# Refining a minibinder against Dps

A phenylalanine near the start of a short helix stood out at this site on Dps, the non-specific DNA-binding protein. An 81-residue minibinder was modelled against that helix and a neighbouring one.

Target sequence: MEAEQIGLVDTEVRPIVDELNDYLANYHIHYQKLRGAHWNVKGKSFFTLHVKFEELYTNAVATIDELAERVLTLGKAPLSRYQDYIETATIKEINTIGVEDVQLVEAILEDFTALIEMERKLMESTAAHGDDGTNDMINRFMQFKEKNTWMLRAFCGKS

Starting binder: DIWSLSEEDMGEIMKKILDLENADNLEELGRRAYEVVKFIYEVTGEENAEERAEFIKMFGEVFKMKLKQLEEEEEEEEEEQ

Predicted complex (target, then binder):
Amino acid sequence: MEAEQIGLVDTEVRPIVDELNDYLANYHIHYQKLRGAHWNVKGKSFFTLHVKFEELYTNAVATIDELAERVLTLGKAPLSRYQDYIETATIKEINTIGVEDVQLVEAILEDFTALIEMERKLMESTAAHGDDGTNDMINRFMQFKEKNTWMLRAFCGKS
Amino acid sequence: DIWSLSEEDMGEIMKKILDLENADNLEELGRRAYEVVKFIYEVTGEENAEERAEFIKMFGEVFKMKLKQLEEEEEEEEEEQ
């Protein structure tokens, strides 16, 4: 078992992996929402948001890969089907066609709130079970979203 | 702190980039471009050089798109005459 090979107890790792797979599913829904927002954004902030949404989805795909690789490191398998993501995620898809630019930003900020909540829960679970590797990884993902919350709020005229 | 820039400075950078996007002509675009870059360098140093690079990259991409837009608008106006 790979978990024991890195000093973790298998029965304590399973709940963490379940949480990671839930989080992974939600990140995929968020990722595609960002891509849709990037493609379909219109309005007064088009150029700036076009660039910003691309930066965000580029980070999201890297985050997804790191997250899936961590599940493998813990000796388990990441969810890998679109159907799995849709059935598992609590973050909802949106149709990005015809959505006003500020509303796209608000939808992404809602995703950030949900993802940060999952990250704080994961940090509690991983700390309780001594999974320092996962805890550190999740903290980095959370800090990225905290930073970008401030920048995205500037687009909405709220600071 | 992972961010050495204040919330206020980050917000001001973003606001100035939005102002760039709304420039009405090439002269105004040039003046606003200067103000964005000047401010980024005033509020950043060696301790946040990576953040500076990210903002400069974003500025450059928005600037190129706005320049192209203004050039296309000029061509359309000439065709309508």

The binder's first and third helices covered that phenylalanine, F47, along with target T48, W150 and M151. All structures were computed, and effects on binding were judged from those models rather than measured. Each trial began from the baseline, the best design so far, and only improvements were carried forward.

## Trial 1: L18V

Binder L18, in helix 1, lay against target S45, T48 and F155. Set against the starting design, L18V was superior in predicted binding and became the baseline. Valine kept those contacts, while binder N22 gained a hydrogen bond to the target K44 backbone. The shorter side chain may have let the helix settle closer.

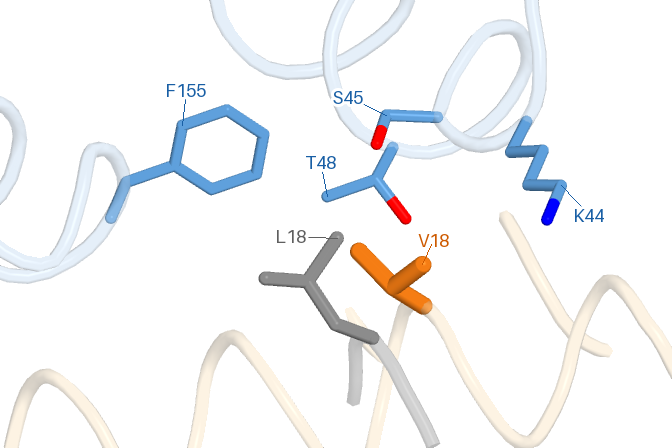
L18V, with the old side chain gray, the new one orange, and target K44, S45, T48 and F155 blue. These views use one predicted model apiece and draw its polar contacts as dashes; the text follows the consensus of the predictions, so the two can differ.

## Trial 2: M65W

Binder M65, in helix 3, rested on target F47. With M65W, the design ended up binding worse in the prediction. Tryptophan reached both F47 and H50 of the target, so the contacts did not explain the loss.

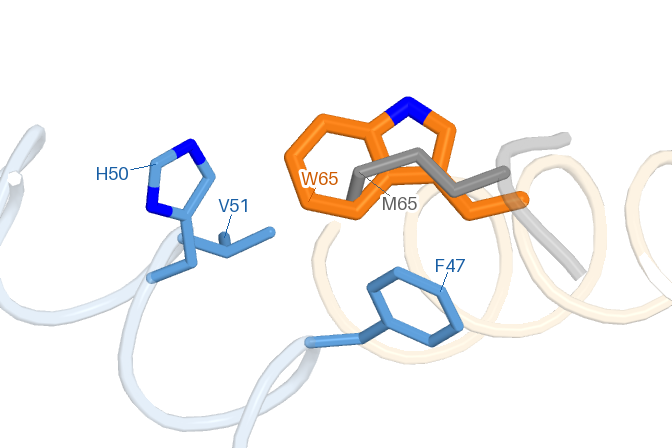
M65W beside target F47, H50 and V51.

## Trial 3: N22R

Binder N22, in helix 1, hydrogen-bonded to the target K44 backbone. Introduced into the baseline, N22R produced a predicted loss in binding. Arginine only grazed target K44 and S45, and its positive charge may have been unwelcome beside the lysine.

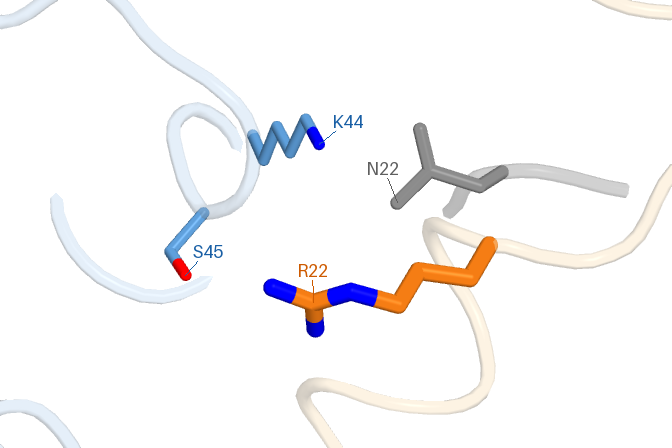
N22R beside target K44 and S45.

## Trial 4: N22A

The same asparagine, bonded to target K44, was next replaced by alanine. This variant was expected to bind about as before, and N22 stayed. Alanine made no lasting contact, suggesting that the hydrogen bond was worth little.

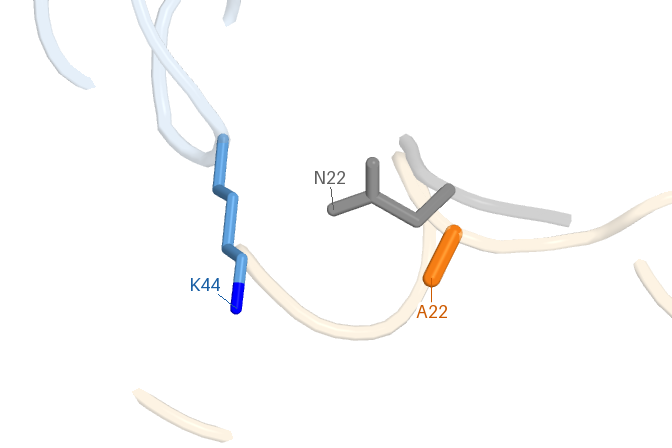
N22A beside target K44.

## Trial 5: E51L and V62W

In binder helix 3, E51 brushed target K147 and V62 lay against F47. Under E51L and V62W, predicted affinity fell sharply, and the binder could not be placed reliably. Tryptophan may have crowded F47, but the two replacements were not tested separately.

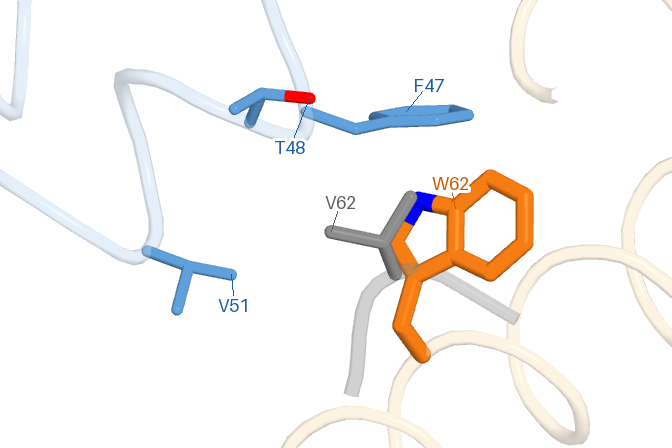
V62W laid onto the earlier design's pose, with target F47, T48 and V51.

## Trial 6: L5W and K66I

Binder L5, in a loop, had no consistent target partner, while K66 in helix 3 touched target F47. With L5W and K66I, the modelled hold loosened greatly. No dependable arrangement emerged, leaving no contacts to show which replacement was responsible.

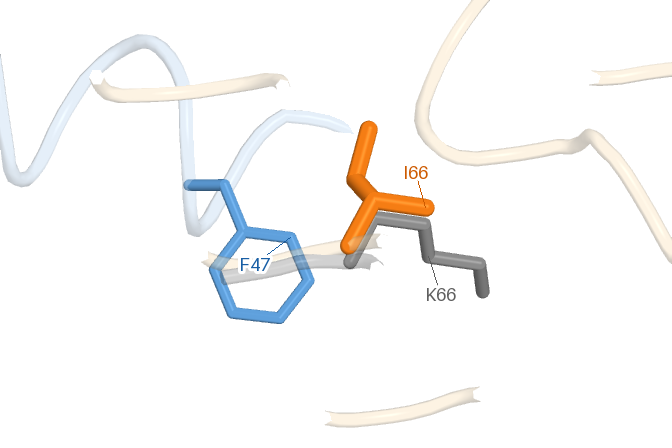
K66I beside target F47.

## Trial 7: E21H

Binder E21, in helix 1, touched target S45 and F47 and hydrogen-bonded to the T48 side chain and the backbone of F46, F47 and T48. Against the baseline, E21H was far inferior in predicted binding, and its position on the target became uncertain. The carboxylate had probably capped the free backbone NH groups at the start of the target helix, a role histidine fills poorly.

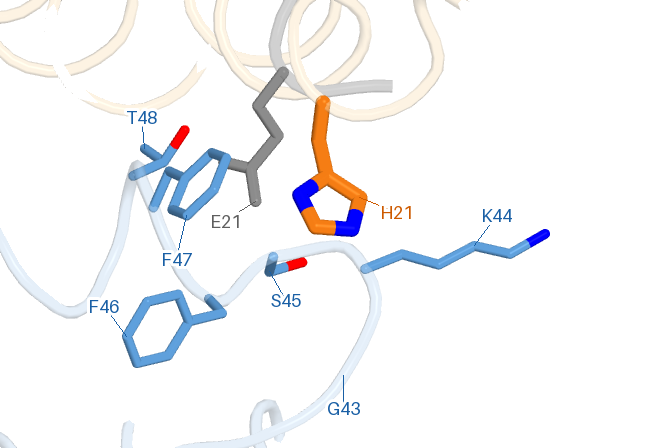
E21H beside target residues G43 through T48.

## Trial 8: E21F

E21F put a phenyl ring in place of the same glutamate, which bonded to target F46 through T48. The binder ended up with far worse predicted binding and no trustworthy placement. Phenylalanine cannot make those hydrogen bonds, which supported the capping interpretation.

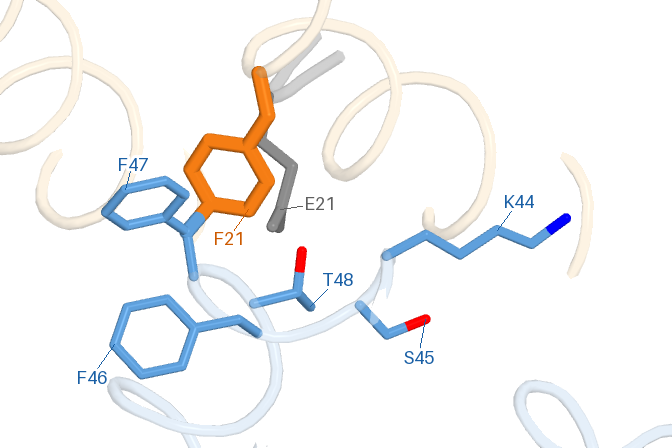
E21F beside target residues K44 through T48.

## Trial 9: M10Y

Binder M10, in helix 1, sat against target W150 and M151. M10Y produced a gain in computed binding and was kept. Tyrosine retained both partners and added target K147, probably because its broad ring covered the patch better. Binder E7 also gained a salt bridge to target R153, and binder M14 reached target A154.

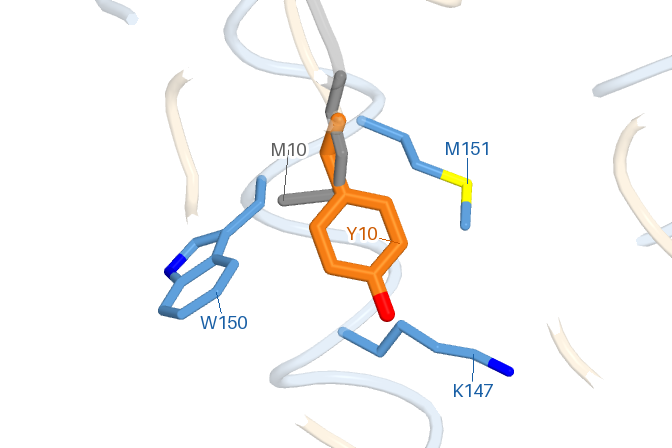
M10Y beside target K147, W150 and M151.

## Trial 10: Y10R

Arginine then replaced that tyrosine, which spanned target K147, W150 and M151. The variant was predicted to bind much more loosely. R10 missed W150, and binder E7 lost its salt bridge. A flexible cation near K147 was probably a poor substitute for a ring.

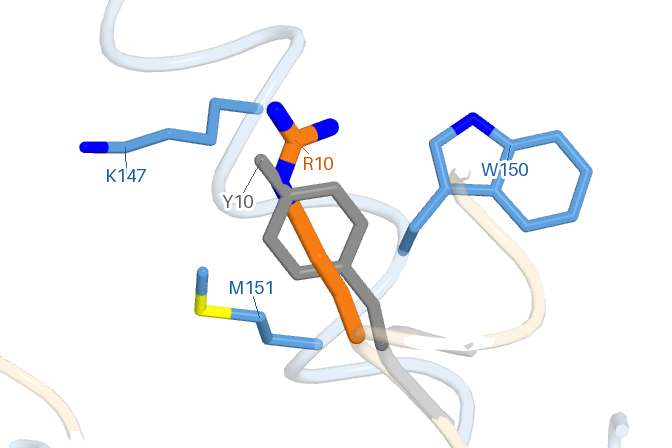
Y10R beside target K147, W150 and M151.

## Trial 11: S6L

Binder S6, in a loop, skimmed target W150. Under S6L, predicted affinity hardly moved, so serine stayed. Leucine found no stable partner, and its added hydrophobic surface apparently went unused.

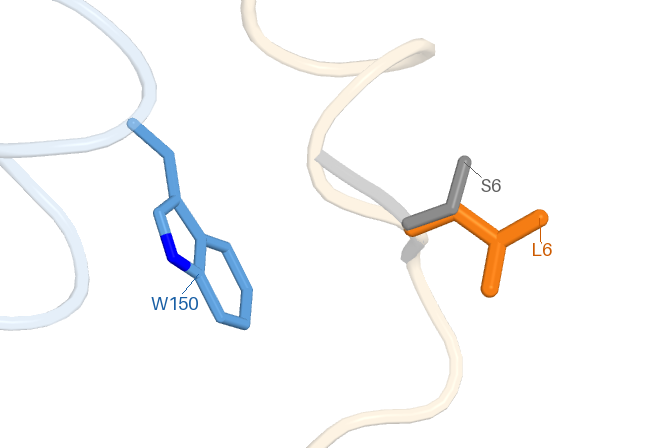
S6L beside target W150.

## Trial 12: F55Y

Binder F55, in helix 3, leaned on target M151. With F55Y, the computed hold loosened. Tyrosine kept that contact but gained no hydrogen bond to the target, so its hydroxyl may have been shielded from water without compensation.

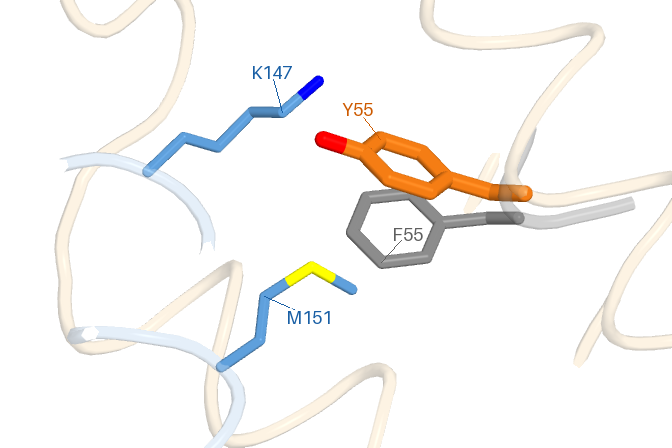
F55Y beside target K147 and M151.

## Trial 13: E21D and N22R

Binder E21 bonded to target F46 through T48, and N22 to target K44. The E21D and N22R variant was indistinguishable from the baseline in predicted binding and was not kept. Aspartate preserved the hydrogen bonds except that to F46, while arginine again only brushed K44 and S45. Target K147 switched its salt bridge from binder E54 to E51. Since N22R alone had been unfavorable, aspartate may have offset it.

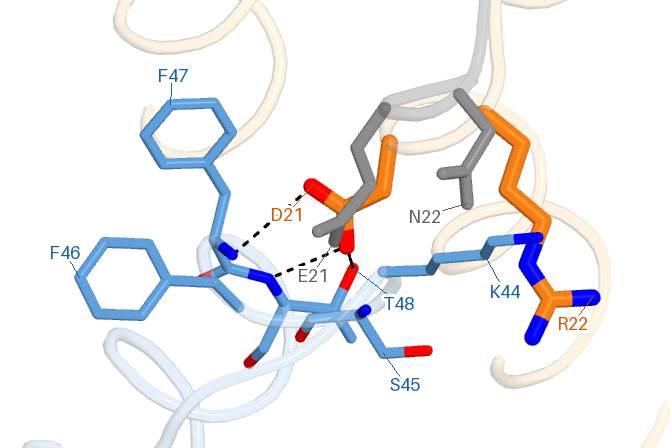
E21D and N22R beside target residues K44 through T48.

## Trial 14: N22E and M58F

Binder N22 still bonded to target K44, and M58 in helix 3 lay across target T48, V51 and K52. With N22E and M58F, the design ended up binding better in the model, and both were carried forward. Phenylalanine added target M151, bridging the two target helices, whereas glutamate scarcely met K44. Fuller packing, a favorable charge near the lysine, or both could have helped.

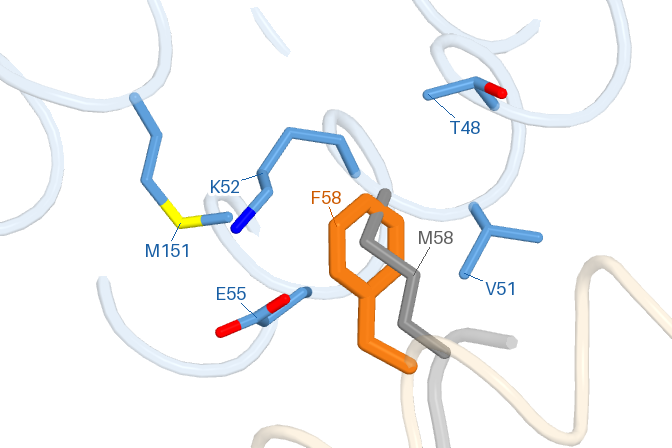
M58F beside target T48, V51, K52, E55 and M151.

## Trial 15: L5I and F58Y

Binder L5 grazed target W150, and F58 touched target T48, V51, K52 and M151. Together, L5I and F58Y produced a large predicted loss in binding. Both positions kept their partners, and tyrosine even added a hydrogen bond to the T48 backbone, so the contacts gave no clear cause. Burying the hydroxyl may have been costly, though L5I could not be excluded.

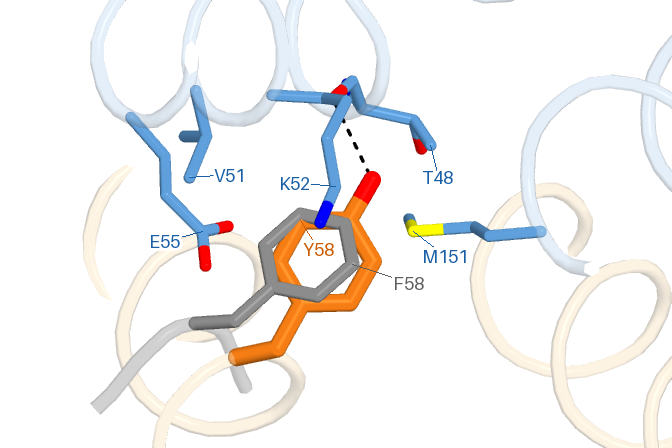
F58Y beside target T48, V51, K52, E55 and M151.

## Trial 16: D24E

Binder D24, in a loop, made no persistent target contact. With D24E in place, the binder was expected to bind as before, and the baseline stood. Glutamate likewise found no partner, presumably lying too far away.

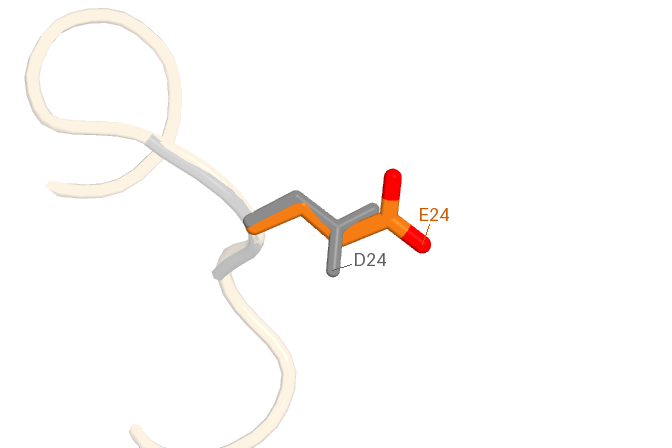
D24E, with no target residue close enough to be drawn.

## Trial 17: E7K and E21D

In binder helix 1, E7 touched target W150 and paired with R153, while E21 bonded to target F46 through T48. Under E7K and E21D, predicted affinity moved upward, and both were kept. Lysine stayed on W150 without the salt bridge, aspartate kept the bonds to F47 and T48, and binder E54 gained a salt bridge to target K147. The shorter acid may have seated the helix better, but neither replacement was tested alone.

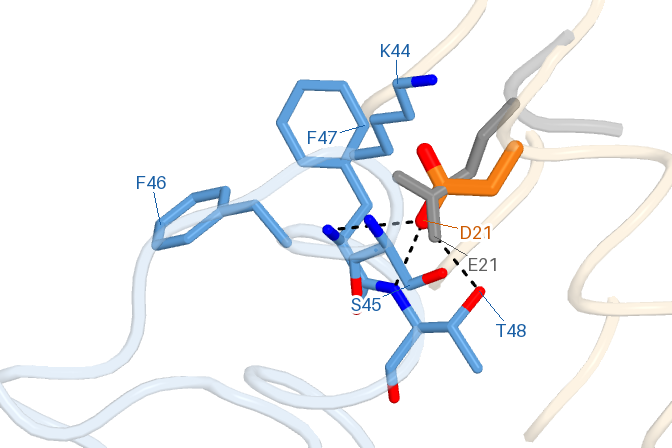
E21D beside target residues K44 through T48.

## The resulting design

The best design carried E7K, M10Y, L18V, E21D, N22E and M58F. Its interface was modelled with confidence, and its predicted binding was far better than at the start.

Final binder: DIWSLSKEDYGEIMKKIVDLDEADNLEELGRRAYEVVKFIYEVTGEENAEERAEFIKFFGEVFKMKLKQLEEEEEEEEEEQ

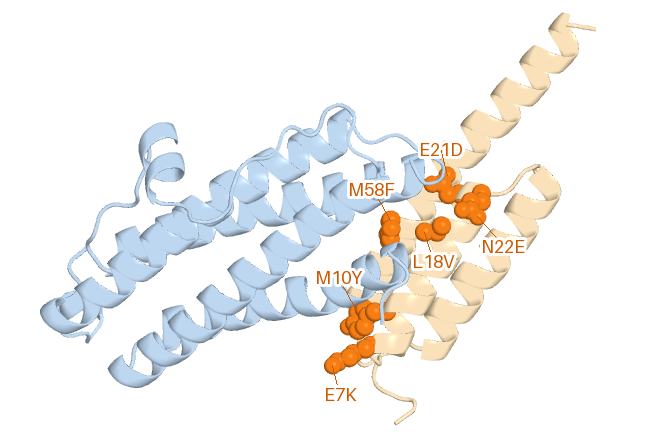
The final complex, with the target pale blue, the binder pale orange, and side chains that differ from the start as orange spheres.

## What this target wants

The predictions favored a carboxylate at binder position 21, either aspartate or glutamate, to meet the backbone of target F47 and T48. Around it they favored a compact valine at 18 against target F155, tyrosine at 10 across target K147, W150 and M151, and phenylalanine at 55 on M151. Phenylalanine at 58 linked the target helices, although its gain came jointly with N22E. Binder M14 also spanned those helices, while V62, M65, K66 and Q69 surrounded target F47, and binder E51 and E54 paired with target K147.

The models argued against histidine or phenylalanine at binder position 21, arginine at 10 or on its own at 22, tyrosine at 55 and tryptophan at 65. Tyrosine at 58, tryptophan at 62 and isoleucine at 66 were suspect, but only from paired replacements. The loop replacements at 6 and 24 offered nothing, and an added contact alone was no assurance of better predicted binding.